# Designing an antibody Fv against a bacterial DUF7689 domain-containing protein

Target sequence: MHTFFPMLQSSAYKVTSPATIEYNCIAWAAGDTETWWWPDPFDQYFWPLGILREETIDAFVKAFEFLGYTICRDANYETGYEKVAIYAKPDGRPTHAARQIDSEKWTSKIGRLEDIEHGINSLSGAIYGVPIVYMKRPKG

Starting Fv, with heavy (H:) and light (L:) chains each numbered sequentially: VH: EVQLVQSGAEVKKPGASVKVSCKASGYNILLFFTYWVRQAPGQGLEWIGEIIARKGDTNFNEKFKSRATLTVDTSTSTAYLELSSLRSEDTAVYYCARPGYWEYWGQGTLVTVSS VL: DIQMTQSPSSLSASVGDRVTITCKASQNINKFRAWFQQKPGKAPKGLIRSEGYLSSGVPSRFSGSGSGTDFTLTISSLQPEDFATYYCQQDGDNLYTFGQGTKVEIK

In silico complex, binder last:
């Protein structure tokens, strides 16, 4: 299944046929279970209006600021707040986002797979890189 | 590549102020906290405070809060620590750093306060 | 204020030895702590992040463990380049408190 994704990305048909997936990792982190969010250069996926459409940490930060988040120092649980984490590879390219559940657990969508509960560093590695920026907002 | 380059050594008299600069390159300084730590001769590390330029938010070790000012000039990608009302006990090497998973440190700035 | 107390304050060890440094927080800090190495005349270098993740370029002989109030840094096989002073750090309660340091000497 997971080795299947490199082949999927190399096909233009797979890129133009996203109807099989209702949402992705950043949409999930934003609380959206109905839409793919990605700042692709071909404007095929949702990206908030007025936010620069580019695959950068700055664009991801701006998207979460649109949702009321602000950059915070760390993954520590803060009562009354909800947090997200943005993952990046060493080159600075954003790869993934996760939502904080409690002092130990995060949840994220793994591409087209199920939503999972995991530790903040459990997904770190070659595919997603590491959590590099944390953001928080008051719970509603 | 990510680098933090600090200003040179300073010699000050008690009661004066010092302003240490920390120029960041290789990343967007707006996206990360800048962290200040000092180390007196022969002593351990002491955290001073931090700043995130995007909103100007600061957080300080209470020991320094009344005398320390943290700023960032985003046009030059440079963070500053200003410490006022200097005493001989403020003699230390002052470091800036970008905290996080990939962590980067400046080379340190020796501030000597002599009466 | 959270106090971070390291043990021992110094130790002597031979190349190849297993070295363990402990850090005790005055109150529960969950798993949010870091470990730093500092060589004379140099800036500190981060070794380990929360939950034991190694910083970039740090050899696998370094590991961190513990939760709550008690934390350890382990060097499984001490190398000549590992003699240095080691600091623990916590970031609970919106502070970055360092331990007092542990000096690791060869011999």
């Amino acid at each position: 299944m997971h080795t299947f994704f490199p082949m999927l990305q190399s096909s233009a048909y797979k890129v133009t046929s996203p109807a099989t997936i209702e949402y992705n990792c950043i949409a999930w982190a934003a609380g959206d279970t109905e839409t793919w969010w990605w700042p692709d250069p071909f404007d095929q996926y949702f990206w908030p209006l007025g936010i620069l459409r580019e695959e950068t940490i700055d664009a991801f930060v701006k998207a979460f600021e649109f949702l009321g988040y602000t950059i915070c120092r760390d993954a520590n649980y803060e009562t009354g707040y909800e947090k997200v984490a943005i993952y990046a590879k060493p080159d600075g390219r954003p790869t993934h986002a996760a939502r904080q559940i409690d002092s130990e657990k995060w949840t994220s969508k793994i591409g087209r797979l199920e939503d999972i509960e995991h530790g903040i560093n459990s997904l770190s590695g070659a595919i997603y890189g590491v959590p590099i920026v944390y953001m928080k907002r008051p719970k509603g | 590549e990510v680098q933090l380059v600090q200003s040179g050594a300073e010699v000050k008299k008690p009661g004066a102020s010092v302003k240490v600069s920390c120029k960041a390159s290789g990343y967007n300084i707006l996206l990360f906290f800048t962290y200040w730590v000092r180390q007196a001769p022969g002593q351990g590390l002491e955290w001073i405070g931090e700043i995130i330029a995007r909103k100007g938010d600061t957080n300080f070790n209470e020991k320094f809060k009344s005398r320390a000012t943290l700023t960032v000039d985003t046009s030059t990608s440079t963070a500053y620590l200003e410490l006022s009302s200097l005493r001989s006990e403020d003699t230390a090497v002052y470091y800036c750093a970008r905290p996080g998973y990939w962590e980067y440190w400046g080379q340190g700035t020796l501030v000597t306060v002599s009466s | 204020d959270i106090q971070m107390t390291q043990s021992p304050s110094s130790l002597s060890a031979s190349v190849g030895d297993r070295v363990t440094i402990t850090c005790k927080a005055s109150q529960n800090i969950n798993k949010f702590r870091a470990w730093f190495q500092q060589k004379p005349g140099k800036a500190p270098k981060g070794l380990i992040r929360s939950e034991g993740y190694l910083s970039s370029g740090v050899p696998s002989r370094f590991s961190g463990s513990g939760s709550g109030t008690d934390f350890t840094l382990t060097i499984s096989s001490l190398q000549p380049e590992d003699f240095a002073t080691y600091y623990c750090q916590q970031d609970g309660d919106n502070l970055y408190t360092f331990g007092q340091g542990t000096k690791v000497e060869i011999k």

The structures and effects described here are model-based predictions, and none has been tested experimentally.

## The light chain at the Arg73–Asn76 loop, and CDR-H1

The first variant carried L:D91S. In CDR-L3, L:Asp91 made a backbone hydrogen bond to target Asn76 and sat near the like charge of target Asp74. Once the substitution was made, the predicted interaction was essentially preserved, and the starting design remained the incumbent, the best so far. Serine only grazed the loop, so relief of charge repulsion may have been offset by the lost bond.

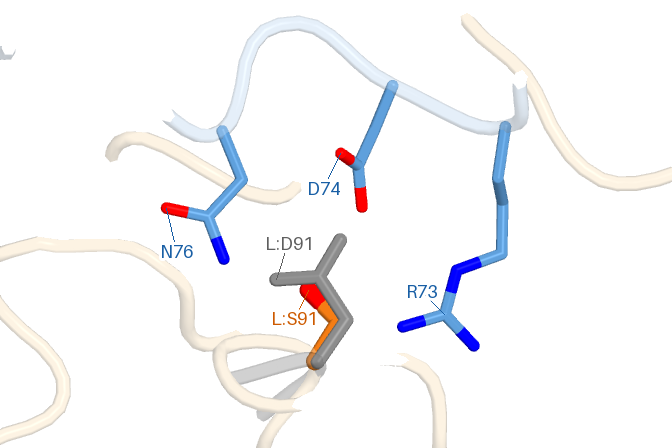
L:D91S near target Arg73, Asp74 and Asn76, with the old side chain gray, the new one orange and target residues blue. Throughout, dashed lines are the polar contacts of just the one model drawn; the text follows the consensus of the predictions, so the two can differ.

Next, L:D91V was combined with H:F32L, replacing a phenylalanine that packed against target Ile132 and Val133. The computed verdict was a large loss. No reliable pose emerged. Leucine may have covered that hydrophobic strand poorly, but either substitution could have been responsible.

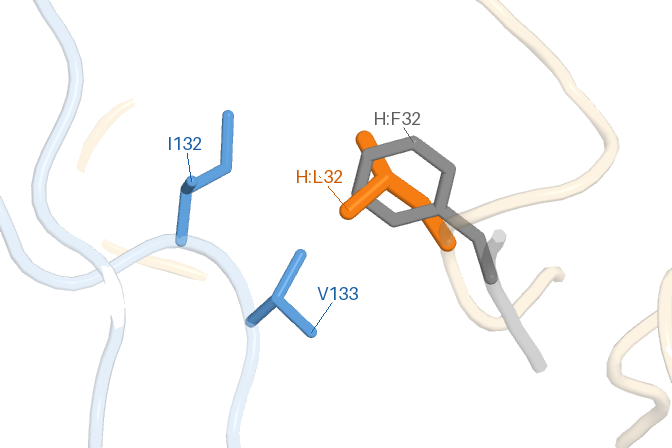
H:F32L beside target Ile132 and Val133.

L:F32S removed a CDR-L1 ring resting on target Ala75 and Asn76. In silico, affinity was little altered, and the incumbent stayed. Serine hardly reached Asn76, suggesting that the phenylalanine's packing had contributed little.

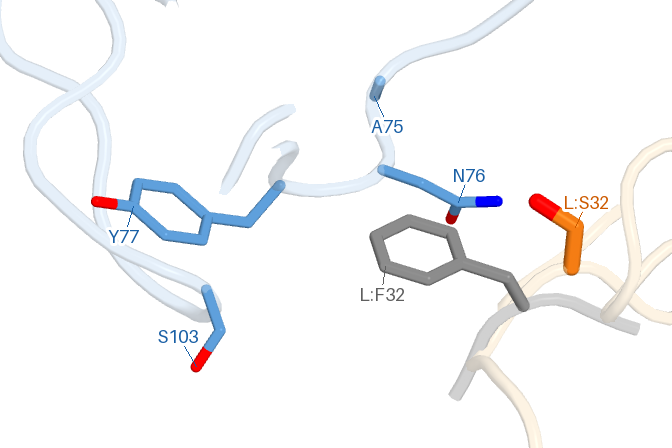
L:F32S near target Ala75, Asn76, Tyr77 and Ser103.

H:L31S and H:Y101I came together. H:Leu31 lay against Ile57, Asp58 and Val61 of a target helix, and H:Tyr101 against target Val130. Put simply, this binder was predicted to stick far less tightly. It could not be placed with confidence; shrinking two packing residues plausibly cost too much, though their shares were unknown.

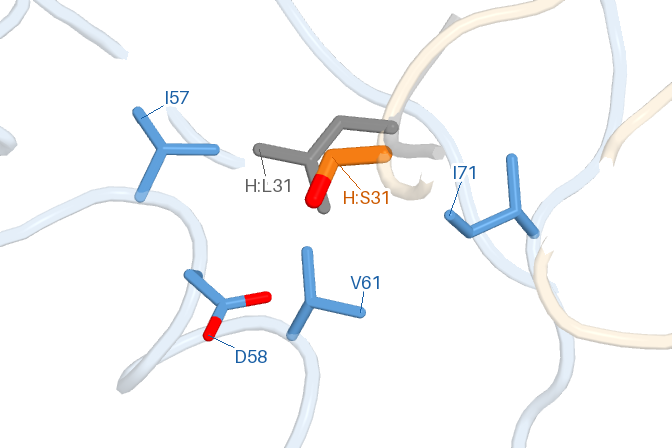
H:L31S near target Ile57, Asp58, Val61 and Ile71.

Another variant paired L:Y53L, at a tyrosine packed on target Asn121, with L:D91L, at the aspartate bonded to target Asn76. The predicted outcome was a loss of affinity. L:Leu53 still packed on Asn121, but L:Leu91 scarcely met Asn76, and L:Asn94 lost its backbone hydrogen bond to target Arg73. This suggested, without isolating it, a poor fit for leucine at L:91.

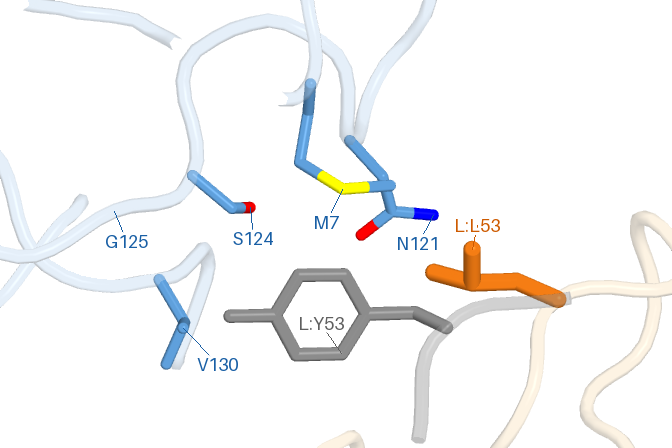
L:Y53L near target Met7, Asn121, Ser124, Gly125 and Val130.

## The helix face and the surface around Ile71

H:R54Y was tried with L:F32Y, at the ring on target Ala75 and Asn76. In CDR-H2, H:Arg54 formed salt bridges with target Asp58 and Glu65 and packed on Val61, but lay near the positive Lys62. Given both substitutions, the model expected improved binding, and this variant became the incumbent.

H:Tyr54 hydrogen-bonded to Glu65 and packed on it, Thr70 and Ile71, while L:Tyr32 kept Asn76 and bonded to the backbone of target Tyr77. Elsewhere, H:Asn28 gained a hydrogen bond to Asp58. A neutral ring with a hydroxyl may have suited the helix's mixed charges better than arginine, although neither tyrosine could be credited alone.

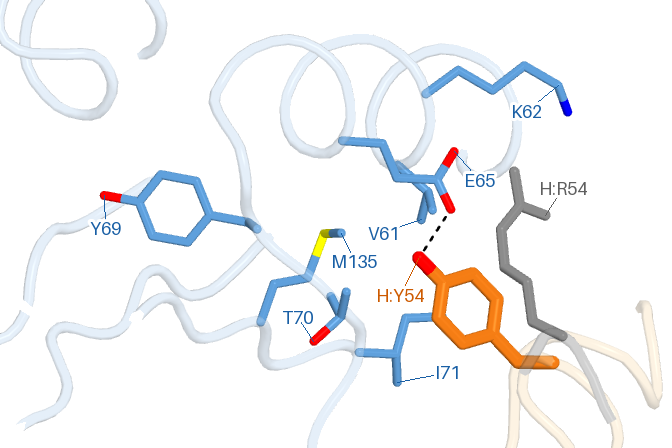
H:R54Y among target Val61, Lys62, Glu65, Tyr69, Thr70, Ile71 and Met135.

H:L31K replaced a leucine that now packed on target Asp58 and Ile71. Once it was made, the modelled interaction was undermined. Lysine kept both contacts and reached Val61, but brought its charge close to target Lys62, while H:Asn28 lost its bond and H:Ile52 its packing on Ile71. Repulsion probably outweighed any attraction to the acidic Asp58.

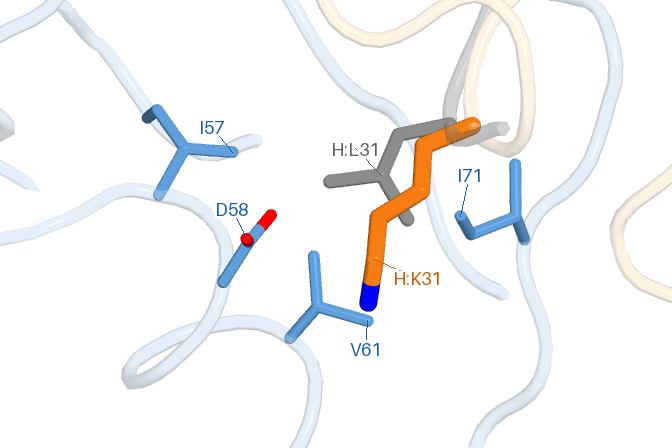
H:L31K near target Ile57, Asp58, Val61 and Ile71.

The same leucine was changed in H:L31P, alongside L:G92I at a glycine that only brushed target Asn76. The computed verdict was a heavy loss. Proline packed only on target Ile57, H:Asn28 again lost its bond, and isoleucine added no real contact. Either could have strained its loop, since proline restricts the backbone and glycine permits shapes that isoleucine disfavors.

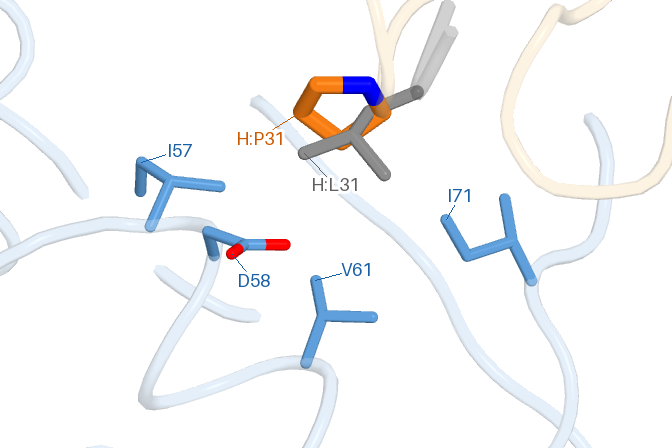
H:L31P near target Ile57, Asp58, Val61 and Ile71.

H:Y35W and H:K55Q changed two residues at the margin of the interface: H:Tyr35 grazed target Arg73, and H:Lys55 grazed Thr70. In silico, the pair raised affinity, and both were carried into a new incumbent. H:Gln55 packed on target Ile71 and hydrogen-bonded to its backbone, whereas H:Trp35 made no persistent target contact. The glutamine's amide offered the more direct explanation, but tryptophan might have helped by supporting the binder's loops.

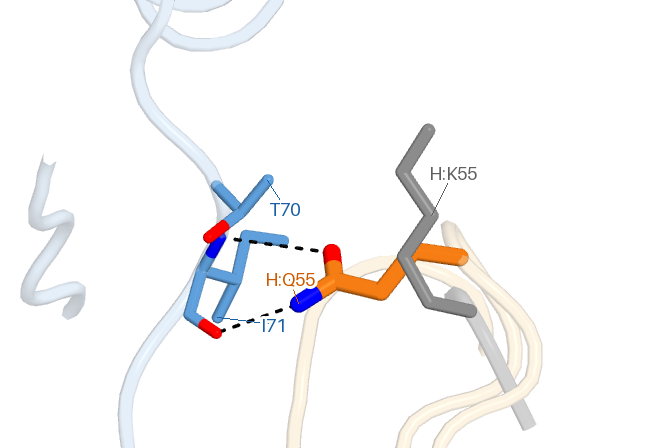
H:K55Q beside target Thr70 and Ile71.

## Aromatic side chains across the interface

L:Y96F removed the hydroxyl from a tyrosine that both packed on and hydrogen-bonded to target Arg73. The binder was predicted to stick about as before, so the substitution was not kept. Phenylalanine retained the packing, implying that the ring mattered more than the bond.

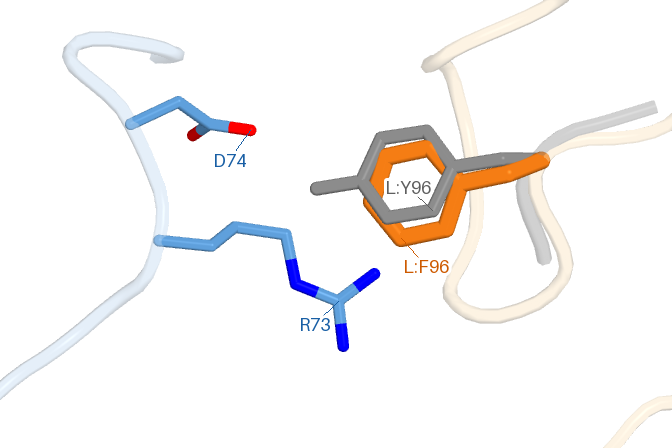
L:Y96F beside target Arg73 and Asp74.

H:Y101H, at the ring on target Val130, was combined with L:Y32L, at the tyrosine engaging target Asn76 and Tyr77. The predicted outcome was no clear change in affinity, and the incumbent stood. Histidine still packed on Val130, while leucine had no lasting contact. A smaller ring apparently sufficed at H:101, and L:32 again seemed tolerant, unless opposing effects cancelled.

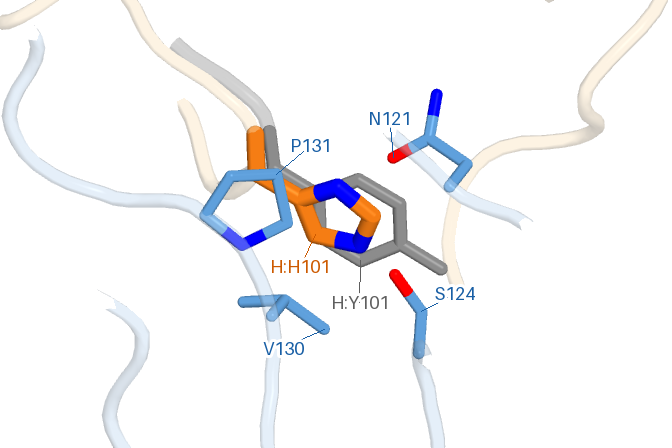
H:Y101H near target Asn121, Ser124, Val130 and Pro131.

L:Y32K changed that light-chain tyrosine again, this time with H:Y54V. H:Tyr54 had been covering target Val61, Glu65 and Ile71 and bonding to Glu65. Given this pair, the model expected diminished binding. Both new residues made only glancing contacts, and L:Lys31 lost a salt bridge to target Glu104. That bridge had also vanished in the preceding neutral variant, so valine's short reach was the likelier cause, though the new lysine's charge could have contributed.

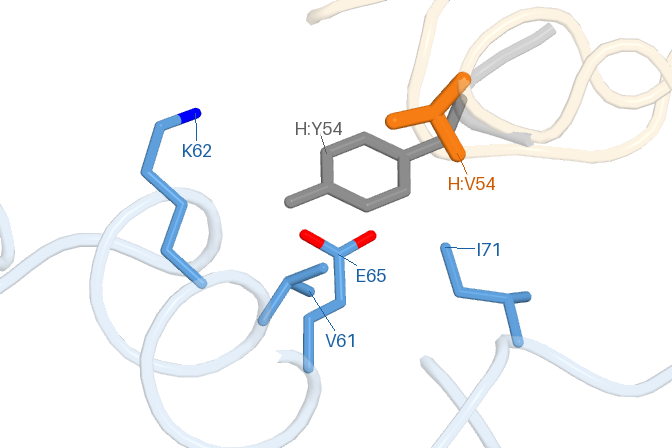
H:Y54V near target Val61, Lys62, Glu65 and Ile71.

## The heavy chain around Arg73

H:E50Y replaced a glutamate salt-bridged to target Arg73, and the accompanying L:G92L replaced a glycine with no steady target contact. Once both were made, the predicted interaction was severely undermined. The binder adopted a different pose, with H:Tyr50 just brushing target Ala126 and L:Leu92 still making no stable contact. Losing the arginine's charge partner was a plausible cause, but so was bulk at L:92, a feature shared with an earlier large loss.

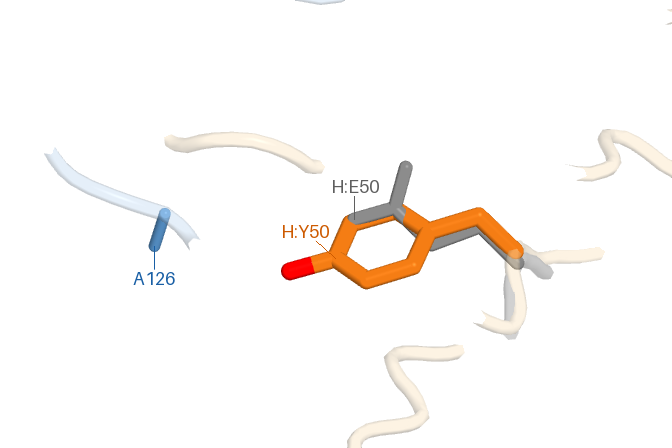
H:E50Y near target Ala126, with the previous binder superimposed on the variant's pose.

H:F33R, made alone, exchanged a ring that packed on target Cys72 and Arg73. The computed verdict was a large loss. No dependable pose was found, so the new contacts were unknown. Arginine probably both removed a flat packing surface and set a positive charge against Arg73.

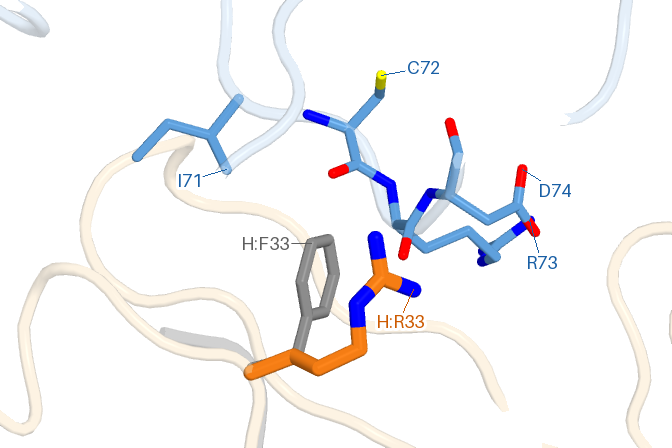
H:F33R near target Ile71, Cys72, Arg73 and Asp74, with the variant superimposed on the earlier pose.

## CDR-L2 and CDR-L3

L:E51D shortened a glutamate that skimmed target Ile120, while L:Y53A removed the ring on target Asn121. In silico, affinity stayed about level, and neither was retained. L:Asp51 packed on Ile120 and hydrogen-bonded to Asn121, perhaps compensating for alanine's minimal contact.

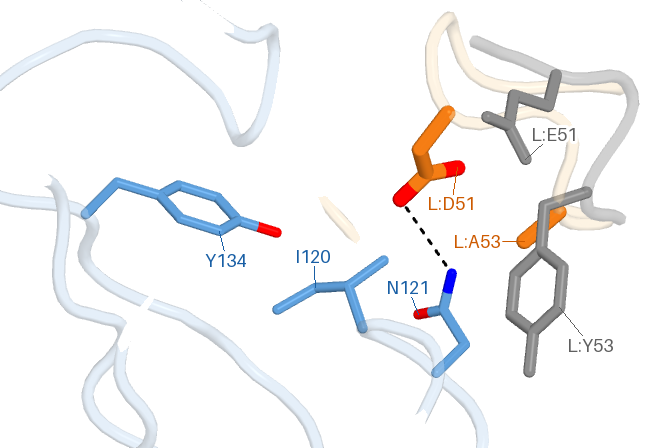
L:E51D and L:Y53A near target Ile120, Asn121 and Tyr134, with the previous binder superimposed on the variant's pose.

L:D91S was then revisited in the current incumbent, where L:Asp91 still made its backbone hydrogen bond to target Asn76. Put simply, the binder was predicted to stick more tightly, and it became the incumbent. This time serine kept the bond, although L:Asn94 lost one to target Arg73. The contacts did not fully explain the gain. A small, uncharged residue may have suited this acidic loop once the bond could be preserved, so a substitution's value seemed to depend on its background.

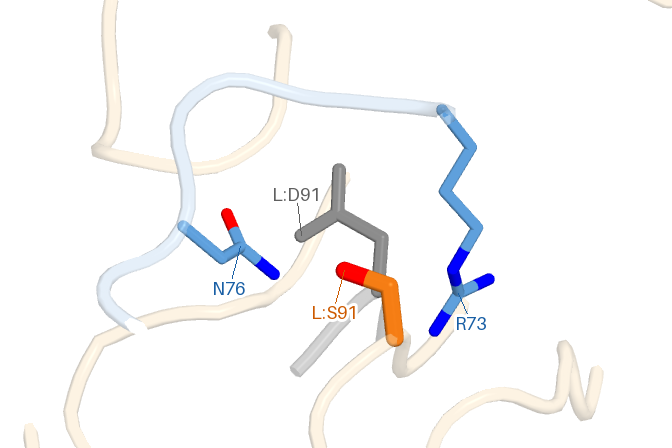
L:D91S beside target Arg73 and Asn76.

L:E51Q and L:L95M altered a glutamate now packed on target Ile120 and a leucine making a backbone hydrogen bond to target Arg73. The predicted outcome was essentially unchanged affinity, leaving the incumbent in place. Both new residues touched the target only lightly, and L:Lys31 lost its bond to the backbone of target Ser103. Those contacts may have contributed little.

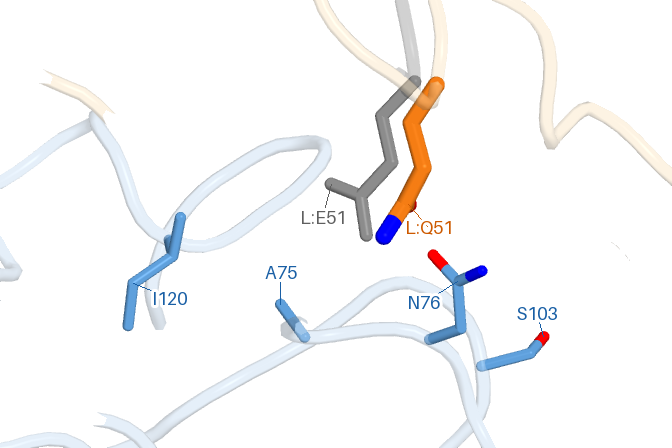
L:E51Q near target Ala75, Asn76, Ser103 and Ile120.

## What the target asked of a binder

The best design overall carried H:Y35W, H:R54Y, H:K55Q, L:F32Y and L:D91S. It had a confidently modelled interface and was predicted to bind far better than the starting Fv.

Its sequence was: VH: EVQLVQSGAEVKKPGASVKVSCKASGYNILLFFTWWVRQAPGQGLEWIGEIIAYQGDTNFNEKFKSRATLTVDTSTSTAYLELSSLRSEDTAVYYCARPGYWEYWGQGTLVTVSS VL: DIQMTQSPSSLSASVGDRVTITCKASQNINKYRAWFQQKPGKAPKGLIRSEGYLSSGVPSRFSGSGSGTDFTLTISSLQPEDFATYYCQQSGDNLYTFGQGTKVEIK

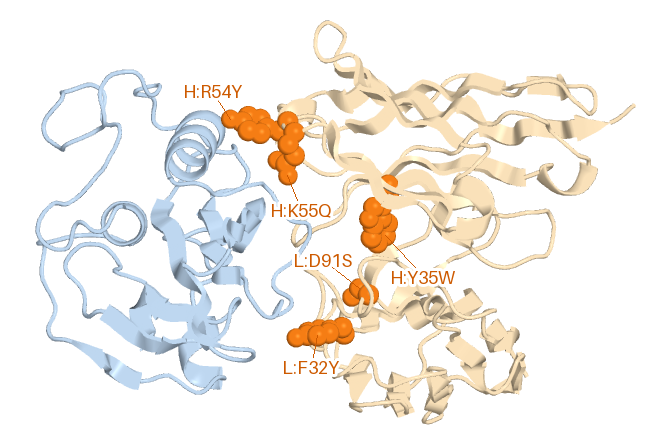
The whole final complex, with the target pale blue, the binder pale orange and side chains that differ from the start as orange spheres.

At the target helix, the predictions favored uncharged packing: leucine at H:31 against Ile57, Asp58 and Val61, and tyrosine at H:54, long enough to span Val61 and Ile71 while bonding to Glu65. Glutamine at H:55, introduced with H:Trp35, supplied a polar partner for the Ile71 backbone.

Along the target's Cys72–Asn76 loop, they favored rings at H:33 and L:96 against Arg73, and a small polar residue at L:91. The Val130–Val133 strand was covered by H:Phe32, H:Tyr101 and H:Trp102, though none was tested alone. L:32, L:51, L:53 and L:95 appeared more permissive.

The clearest thing to avoid was positive charge near target Lys62 or Arg73, as at H:31 and H:33. On the weaker evidence of paired substitutions, the predictions also favored keeping H:Glu50 and L:Gly92, avoiding branched hydrophobic residues at L:91, and preserving the bulk of H:31, H:32 and H:54.